# Side-chain changes at a nanobody interface with RimI

A binder at this site on RimI, the ribosomal protein S18 acetylase from Bacillaceae, must accommodate acidic helices, aromatic side chains and polar loops together. Covering this surface means fitting its nonpolar parts while replacing the hydrogen bonds that its polar groups make with water.

Target sequence: MSYIIKKMTQKHAIEILTWKYEKPYDFYNNVLSGDALLELQNGSYRTVHSPTRELIGFFCFGSSAQVHSKNHKEIYKDNCLDIGIGMKPERTGQGNGHLFFANILQCIEEEFPKSVIRLTVASFNKRAIHLYEKFNFVQVHEFSNSRATFITMIKKK

Starting nanobody: QVQLQESGGGLVQTGGSLRLSCKASGRTSTIPNMAWSRQAPGKQREFVASIILNSGSEYYSGSVKGRFTVSRDNAKETVYLQMNDLKPEDSAVYYCAADKQFSIPGFSPEDDYWGRGTQVTVSS

The two are predicted to dock like this:
């Protein structure tokens, strides 16, 4: 049961930017804007679709997946491939996370087979942290910006 | 285009309470989030709490969770920080910040609006 991964389109970017999550995950809600549309279409984003072609999520890689802070350069100094993910709100909290993340990781590891994979997650998001731990991610750094406390996690082999 | 003014700081004894206010003015209708940070002498500025203005969702640093409460009054364009069970290590200049840009996973705005700060001193 493989998901279908495609390049980001403006239609899907608009849809993603209008997604609304339940508390406390509305931390991740976006506002539809020109800058947000340009960001999602910068070439580092991919959409994830079900076998029936329903948009079910997205991911990004590289600097787009990093979280800015005062110590940004120190936090991200090691040469890793940063990734970020987002699942459609209606699919969250229903046991879909493992298959969703497994398909994303398979795609990333096939395209970047020698990269060390890193992600950044808000520390309140215990659901996501537990998921990443099941895929052998371990915490490396903890830091804050003006909005929240975050951790970086690196995938062990 | 947005100005932030903190108030409510002062001197308080250990175990006491204070309520900080941050009034936003200017082009405030586009601000999605407001937050509190603090900086003690010789230390880096650190996150304290934040709130999403339209939903009221609250986020806290581990050091203040359970003791501090952030809230908002959108009609007055004001956010508050209720600080209970204060400790000497809570002594700092407290700054209000407003999120200038939207955030998505991996996209972090480089600029926020910042207030001038208000001093909180907790005596033993």
């Amino acid at each position: 049961m493989s998901y279908i991964i495609k390049k980001m389109t403006q239609k899907h970017a608009i849809e993603i930017l209008t997604w609304k999550y339940e508390k406390p995950y509305d931390f991740y809600n976006n506002v539809l804007s020109g800058d947000a549309l340009l960001e999602l279409q910068n070439g580092s984003y991919r959409t994830v679709h079900s076998p029936t072609r329903e948009l079910i999520g997205f991911f990004c890689f590289g600097s787009s997946a990093q979280v800015h802070s005062k110590n940004h350069k120190e936090i991200y100094k090691d040469n890793c491939l940063d990734i970020g993910i987002g699942m459609k709100p209606e699919r969250t909290g229903q046991g879909n996370g493992h298959l969703f993340f497994a398909n994303i990781l398979q795609c990333i590891e096939e395209e970047f087979p020698k990269s060390v994979i890193r992600l950044t997650v808000a520390s309140f998001n215990k659901r996501a942290i537990h998921l990443y731990e099941k895929f052998n991610f371990v915490q490396v750094h903890e830091f804050s910006n003006s909005r929240a406390t975050f951790i970086t996690m690196i995938k062990k082999k | 285009q947005v100005q932030l003014q903190e108030s409510g700081g002062g001197l308080v004894q250990t175990g006491g309470s204070l309520r900080l206010s941050c009034k936003a003015s200017g082009r405030t209708s586009t601000i999605p989030n407001m937050a509190w940070s603090r900086q003690a002498p010789g230390k880096q500025r650190e996150f304290v709490a934040s709130i999403i203005l339209n939903s009221g969702s609250e986020y806290y640093s581990g050091s203040v969770k359970g003791r501090f409460t952030v809230s908002r009054d959108n009609a007055k364009e004001t956010v508050y920080l209720q600080m209970n069970d204060l400790k000497p290590e809570d002594s700092a200049v407290y700054y209000c910040a407003a999120d200038k840009q939207f955030s998505i996973p991996g996209f972090s705005p480089e600029d926020d609006y910042w207030g001038r700060g208000t001093q909180v001193t907790v005596s033993s």

Every structure and binding outcome here was computed, and none comes from experiment. Numbering is sequential along each chain and follows no antibody scheme. Each variant was built on and compared with the best design so far, called the template. Changes are always in the binder, and the residues they contact belong to the target.

## CDR2 and its surroundings

The first variant was Y59W/P109I. In CDR2, Y59 hydrogen-bonded to the backbone of P24 and F27 and lay against F27 and F124, while P109 in CDR3 had no steady partner. Predicted affinity fell sharply, and the starting design remained the template. No reliable complex emerged. Tryptophan is larger and lacks tyrosine's hydroxyl, which may have spoiled the fit, although P109I could also have contributed.

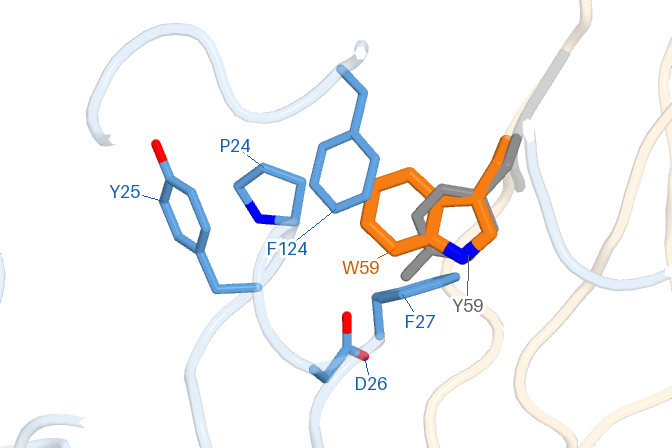
Y59W near target P24, F27 and F124, with the old side chain gray, the new one orange and target residues blue. Throughout, dashed lines are the polar contacts of just the one model drawn; the discussion ignores those that don't recur across predictions.

I52G/G56T altered two CDR2 residues: I52 rested on D26, and G56 grazed K23. The predicted effect was strongly negative, and the pair was dropped. The binder could not be placed with confidence. Removing the isoleucine side chain or restricting the glycine's backbone could each have unsettled the loop.

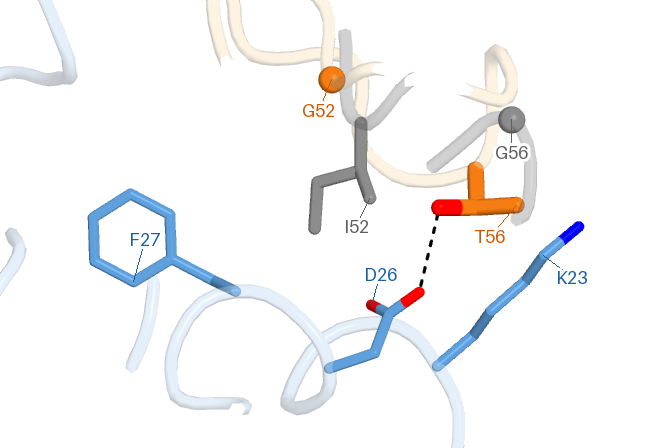
I52G/G56T beside target K23, D26 and F27.

## CDR3 and the adjoining CDR2 edge

G106L replaced a CDR3 glycine that shared a backbone hydrogen bond with S64. It outperformed the starting design in silico and became the template. Leucine only brushed Y28, Q66 and V67, while binder E110 gained a hydrogen bond to the S146 backbone. Such light contact suggests that the benefit came from repositioning the loop.

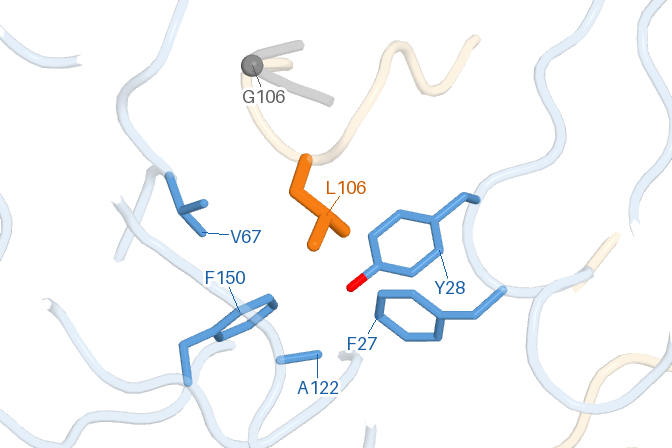
G106L near target F27, Y28 and V67, with the old binder laid onto the new pose.

In F107G/D112E, both in CDR3, the outgoing phenylalanine had leaned on E39 and the aspartate had hydrogen-bonded to S146. Predicted affinity rose, and both changes were carried forward. G107 skimmed H68 and E112 kept the S146 bond, but binder E110 lost its own. The contacts do not explain the gain, though glycine may have let the loop turn more easily.

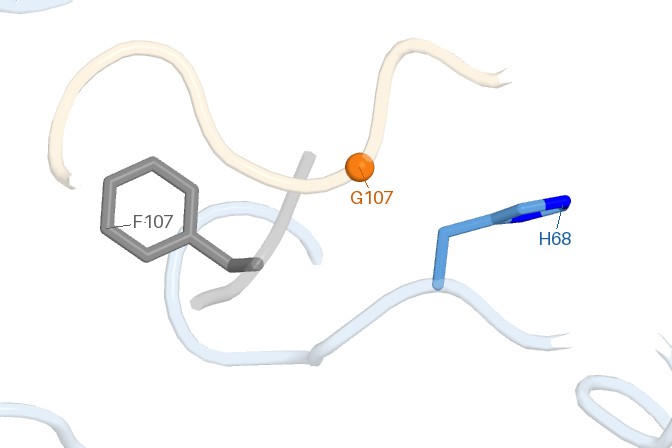
F107G beside target H68, with the old binder laid onto the new pose.

D99K/L106P changed a CDR3 aspartate lying against R147 and the leucine that now lightly touched S64, Q66 and V67. The variant underperformed badly in silico and was discarded. K99 lay against S146 and R147, P106 grazed Q66 and V67, and binder Y59 gained a hydrogen bond to D26. Lysine probably repelled the arginine, and proline may have over-constrained the loop.

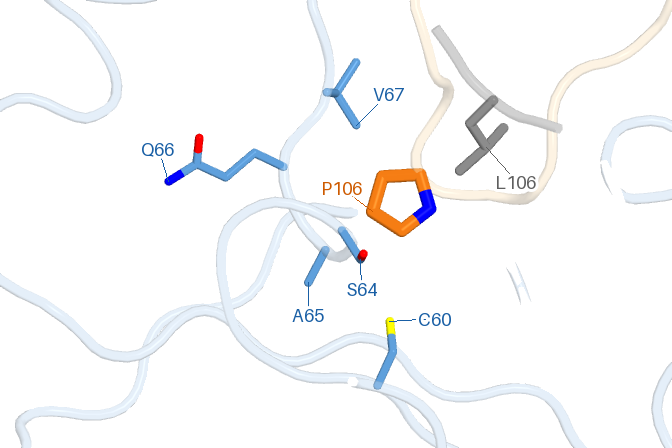
L106P near target S64, Q66 and V67, with the old binder laid onto the new pose.

G56R/Y59D involved the CDR2 glycine near K23 and the tyrosine that bonded to the P24 backbone and covered F27 and F124. Predicted affinity dropped steeply, so the template stood. The complex could not be modelled reliably. Aspartate would be a poor partner for aromatic rings, and arginine would bring like charge toward K23.

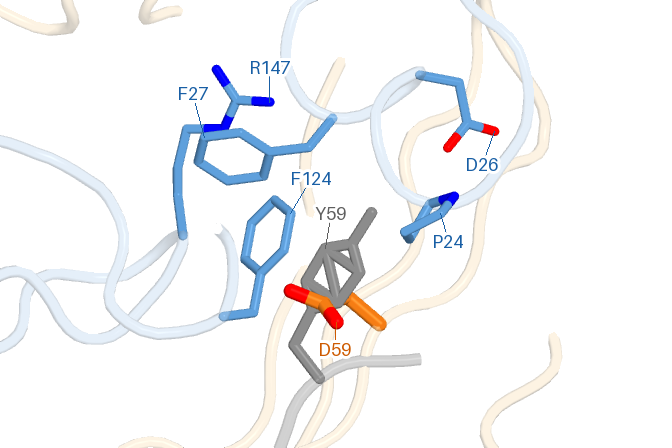
Y59D near target P24, D26, F27 and F124.

L106G/G107F restored the original residues at two CDR3 positions that had only slight contact with S64, Q66, V67 and H68. The predicted effect was negative, and the reversion was not kept. G106 formed a backbone hydrogen bond with Q66 and F107 returned to E39. Binder S108 met H68, but binder E110 came close to the like-charged D35. That repulsion may have contributed, and the leucine–glycine pair appeared to suit this template better.

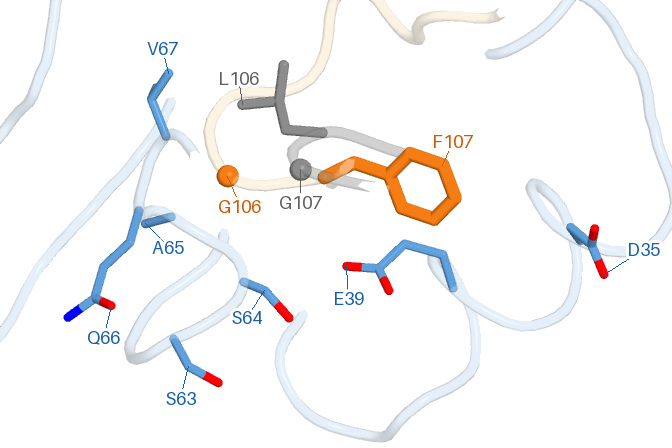
L106G/G107F near target D35, E39 and Q66, with the old binder laid onto the new pose.

## The middle and base of CDR3

D99I/P105F replaced the aspartate against R147 and a proline that scarcely reached E39. Predicted affinity rose, making this variant the template. F105 nestled among Y45, F58, C60, A65, G84 and I85, while I99 lay along S146 and R147. Elsewhere in the binder, N33 gained a hydrogen bond to R147, L106 reached F27, and I104 exchanged side-chain contact with N30 for Y45. Filling a largely hydrophobic pocket is a plausible explanation, but neither change was tested alone.

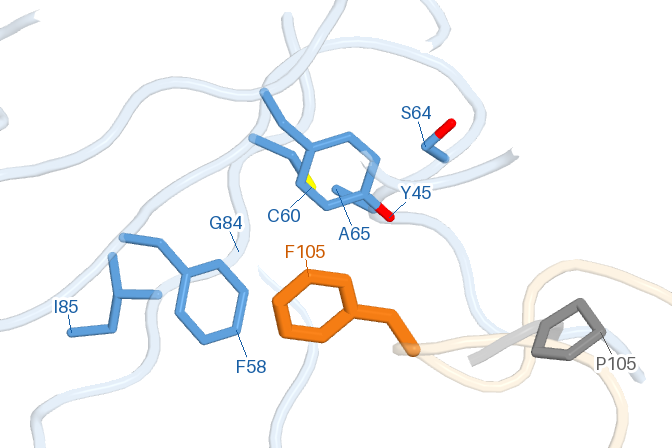
P105F among target Y45, F58, C60 and I85, with the old binder laid onto the new pose.

F105I then changed only the residue in that pocket. The predicted effect was neutral, and phenylalanine stayed. Isoleucine retained F58, C60, G84 and I85 but not Y45 or A65. Neighbouring binder residues adjusted: I104 traded Y45 and F58 for A36, L106 traded F27 for A65, and F102 reached R147. The pocket apparently accepted aliphatic bulk as readily as a ring.

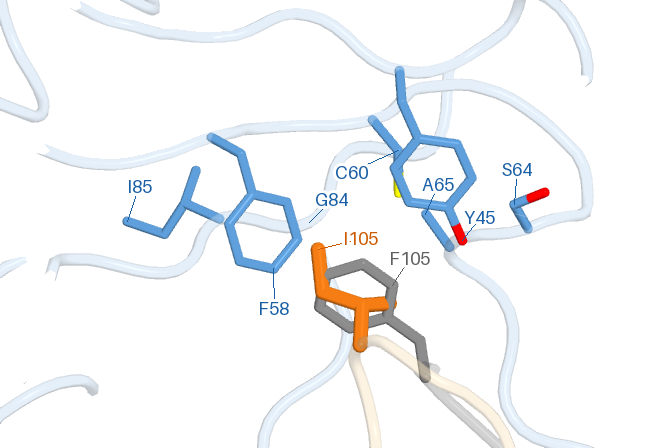
F105I among target F58, C60, G84 and I85.

E112Y replaced the glutamate hydrogen-bonded to S146. Predicted affinity fell markedly, and the change was rejected. Tyrosine touched S146 without bonding to it. Binder F102 reached R147, but N33 lost its hold on that arginine and I99 left S146. Both aspartate and glutamate had made the S146 bond, suggesting that a carboxylate suited this polar loop better than a bulky ring.

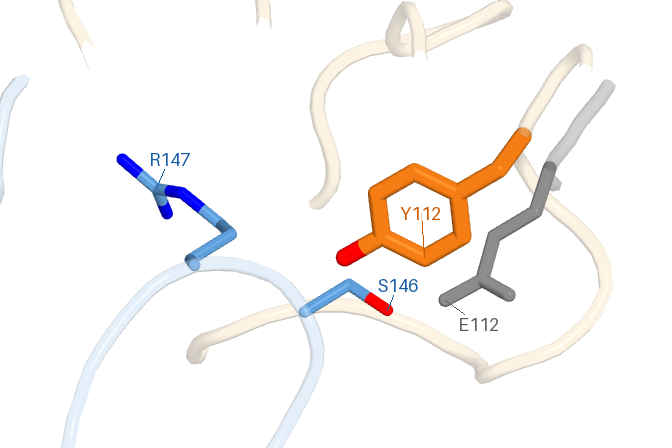
E112Y beside target S146 and R147.

## Contacts across CDR2 and CDR3

Y59L/E112K changed the tyrosine bonded to the P24 and F27 backbone along with the glutamate bonded to S146. It underperformed the template by a wide margin in silico and was set aside. No dependable binding arrangement was found. Leucine cannot make the hydroxyl's bonds, and lysine would place positive charge near R147; either could have been responsible.

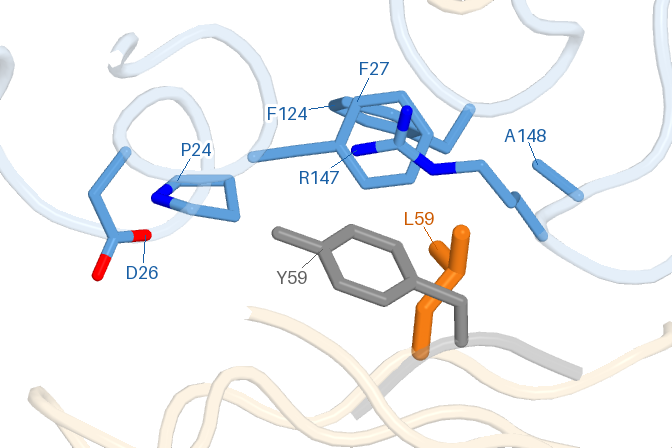
Y59L near target P24, F27 and F124.

I99Y/I104T altered two CDR3 isoleucines. I99 adjoined S146 and R147, while I104 contacted E39, L40, Y45 and F58 and bonded to E39 through its backbone. The predicted effect was strongly negative, and both isoleucines were retained. Y99 kept the same partners, but T104 merely brushed Y28 and V67. Binder N33 also lost R147, and L106 lost F27. Threonine was probably too small and polar for the hydrophobic patch, although tyrosine may have displaced N33.

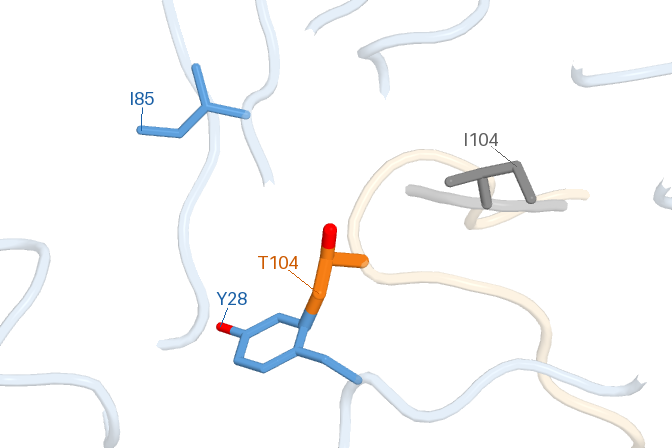
I104T near target Y28 and I85, with the old binder laid onto the new pose.

I52V/S103D shortened the CDR2 residue resting on D26 and replaced a CDR3 serine in glancing contact with N30 and E39. Predicted affinity fell substantially, leaving the template unchanged. V52 only skimmed D26 and R147, D103 grazed N30, and binder F105 lost A65. Looser packing at 52 or added negative charge near E39 could account for the decline.

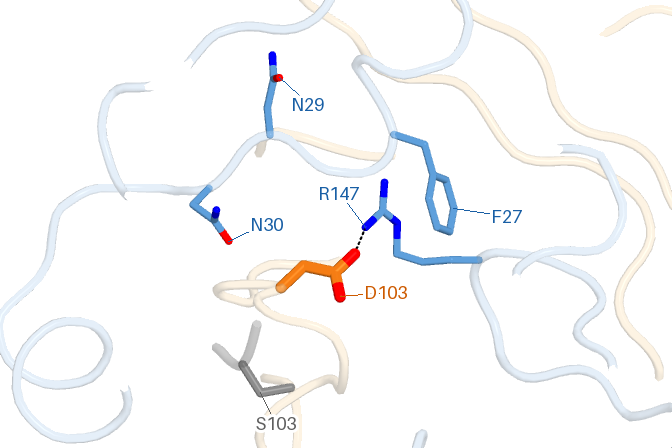
S103D near target N30 and R147, with the old binder laid onto the new pose.

L106G/S108R replaced a serine just touching H68 and the leucine, which by now contacted F27 and F150 and shared a backbone bond with H68. The variant matched the template in silico and was not adopted. G106 bonded to N145 through its backbone, and R108 lay against H68. Binder G107 switched its backbone bond from Q66 to H68, P109 moved from H68 to N145, and N33 lost some contact with R147. The rearrangement may have compensated for the missing leucine.

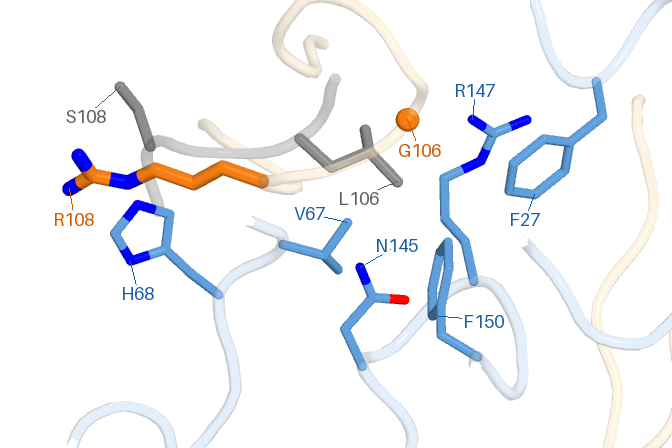
L106G/S108R near target F27, H68, N145 and F150.

G56V/E110D changed the CDR2 glycine near K23 and a CDR3 glutamate that now hydrogen-bonded to S146. The predicted effect was heavily negative, so neither change was kept. The binder's placement was uncertain. Aspartate may have been too short to reach S146, or valine may have strained CDR2. Every replacement of G56 had fared poorly, though always alongside another change.

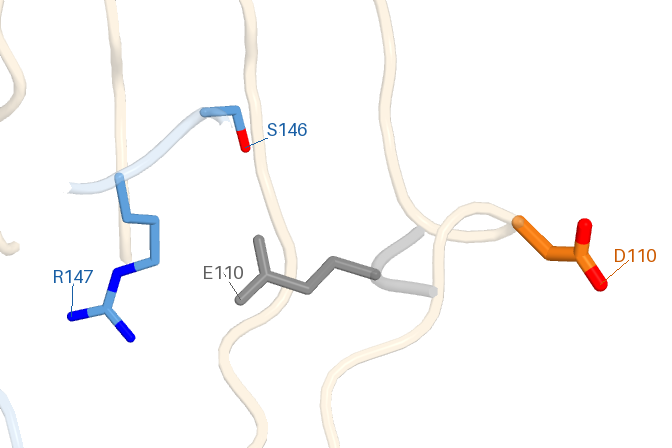
E110D near target S146 and R147, with the variant laid onto the earlier design's pose.

S50I replaced a CDR2 serine that sat against R147 and hydrogen-bonded to its backbone. Predicted affinity dropped sharply, and serine was retained. This single change left no trustworthy model of the complex. Isoleucine removes the hydroxyl and adds branched bulk, probably in a tight space.

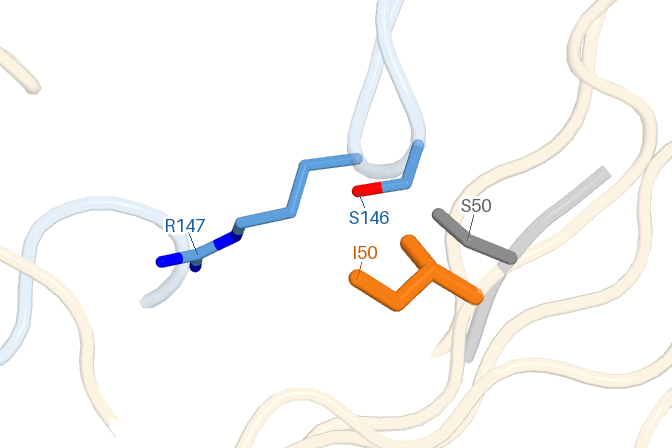
S50I beside target S146 and R147.

S57D/F102H altered a CDR2 serine hydrogen-bonded to D26 and a CDR3 phenylalanine at the fringe of D35 and E39. The variant underperformed severely in silico and was not taken forward. No credible complex was obtained. Facing D26 with another carboxylate was a likely cause, but histidine's share could not be separated.

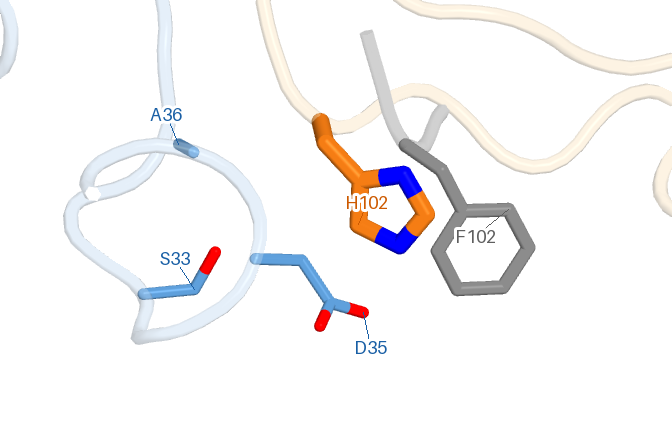
F102H near target S33, D35 and A36.

## The assembled interface

The best design carried D99I/P105F/G106L/F107G/D112E, all in CDR3. Its predicted affinity was far above that of the starting nanobody, and its interface was modelled with confidence.

Final nanobody: QVQLQESGGGLVQTGGSLRLSCKASGRTSTIPNMAWSRQAPGKQREFVASIILNSGSEYYSGSVKGRFTVSRDNAKETVYLQMNDLKPEDSAVYYCAAIKQFSIFLGSPEDEYWGRGTQVTVSS

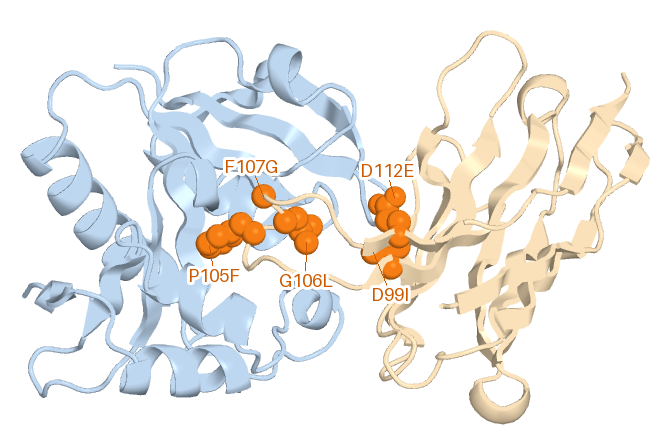
The final complex, with the target pale blue, the binder pale orange and side chains that differ from the start as orange spheres.

The predictions favor a hydrophobic centre in CDR3, with isoleucine at binder position 104 against target L40, Y45 and F58, and phenylalanine or isoleucine at 105 in the adjacent pocket. Leucine and glycine suit 106 and 107, although leucine was dispensable in a variant carrying R108.

Around target S146 and R147, they favor a small hydroxyl residue at binder position 50 and a carboxylate at 112, with isoleucine at 99 and glutamate at 110. Framework F47 and W114 also cover this loop but were not varied. Along target K23 to F27, they favor keeping binder I52, G56, S57 and Y59, though that evidence comes from paired changes.

The clearest changes to avoid are S50I and E112Y, each strongly unfavorable alone in the predictions. Paired changes also argue against positive charge near target R147, negative charge near target D26 or E39, proline at binder position 106 and a small polar residue at 104.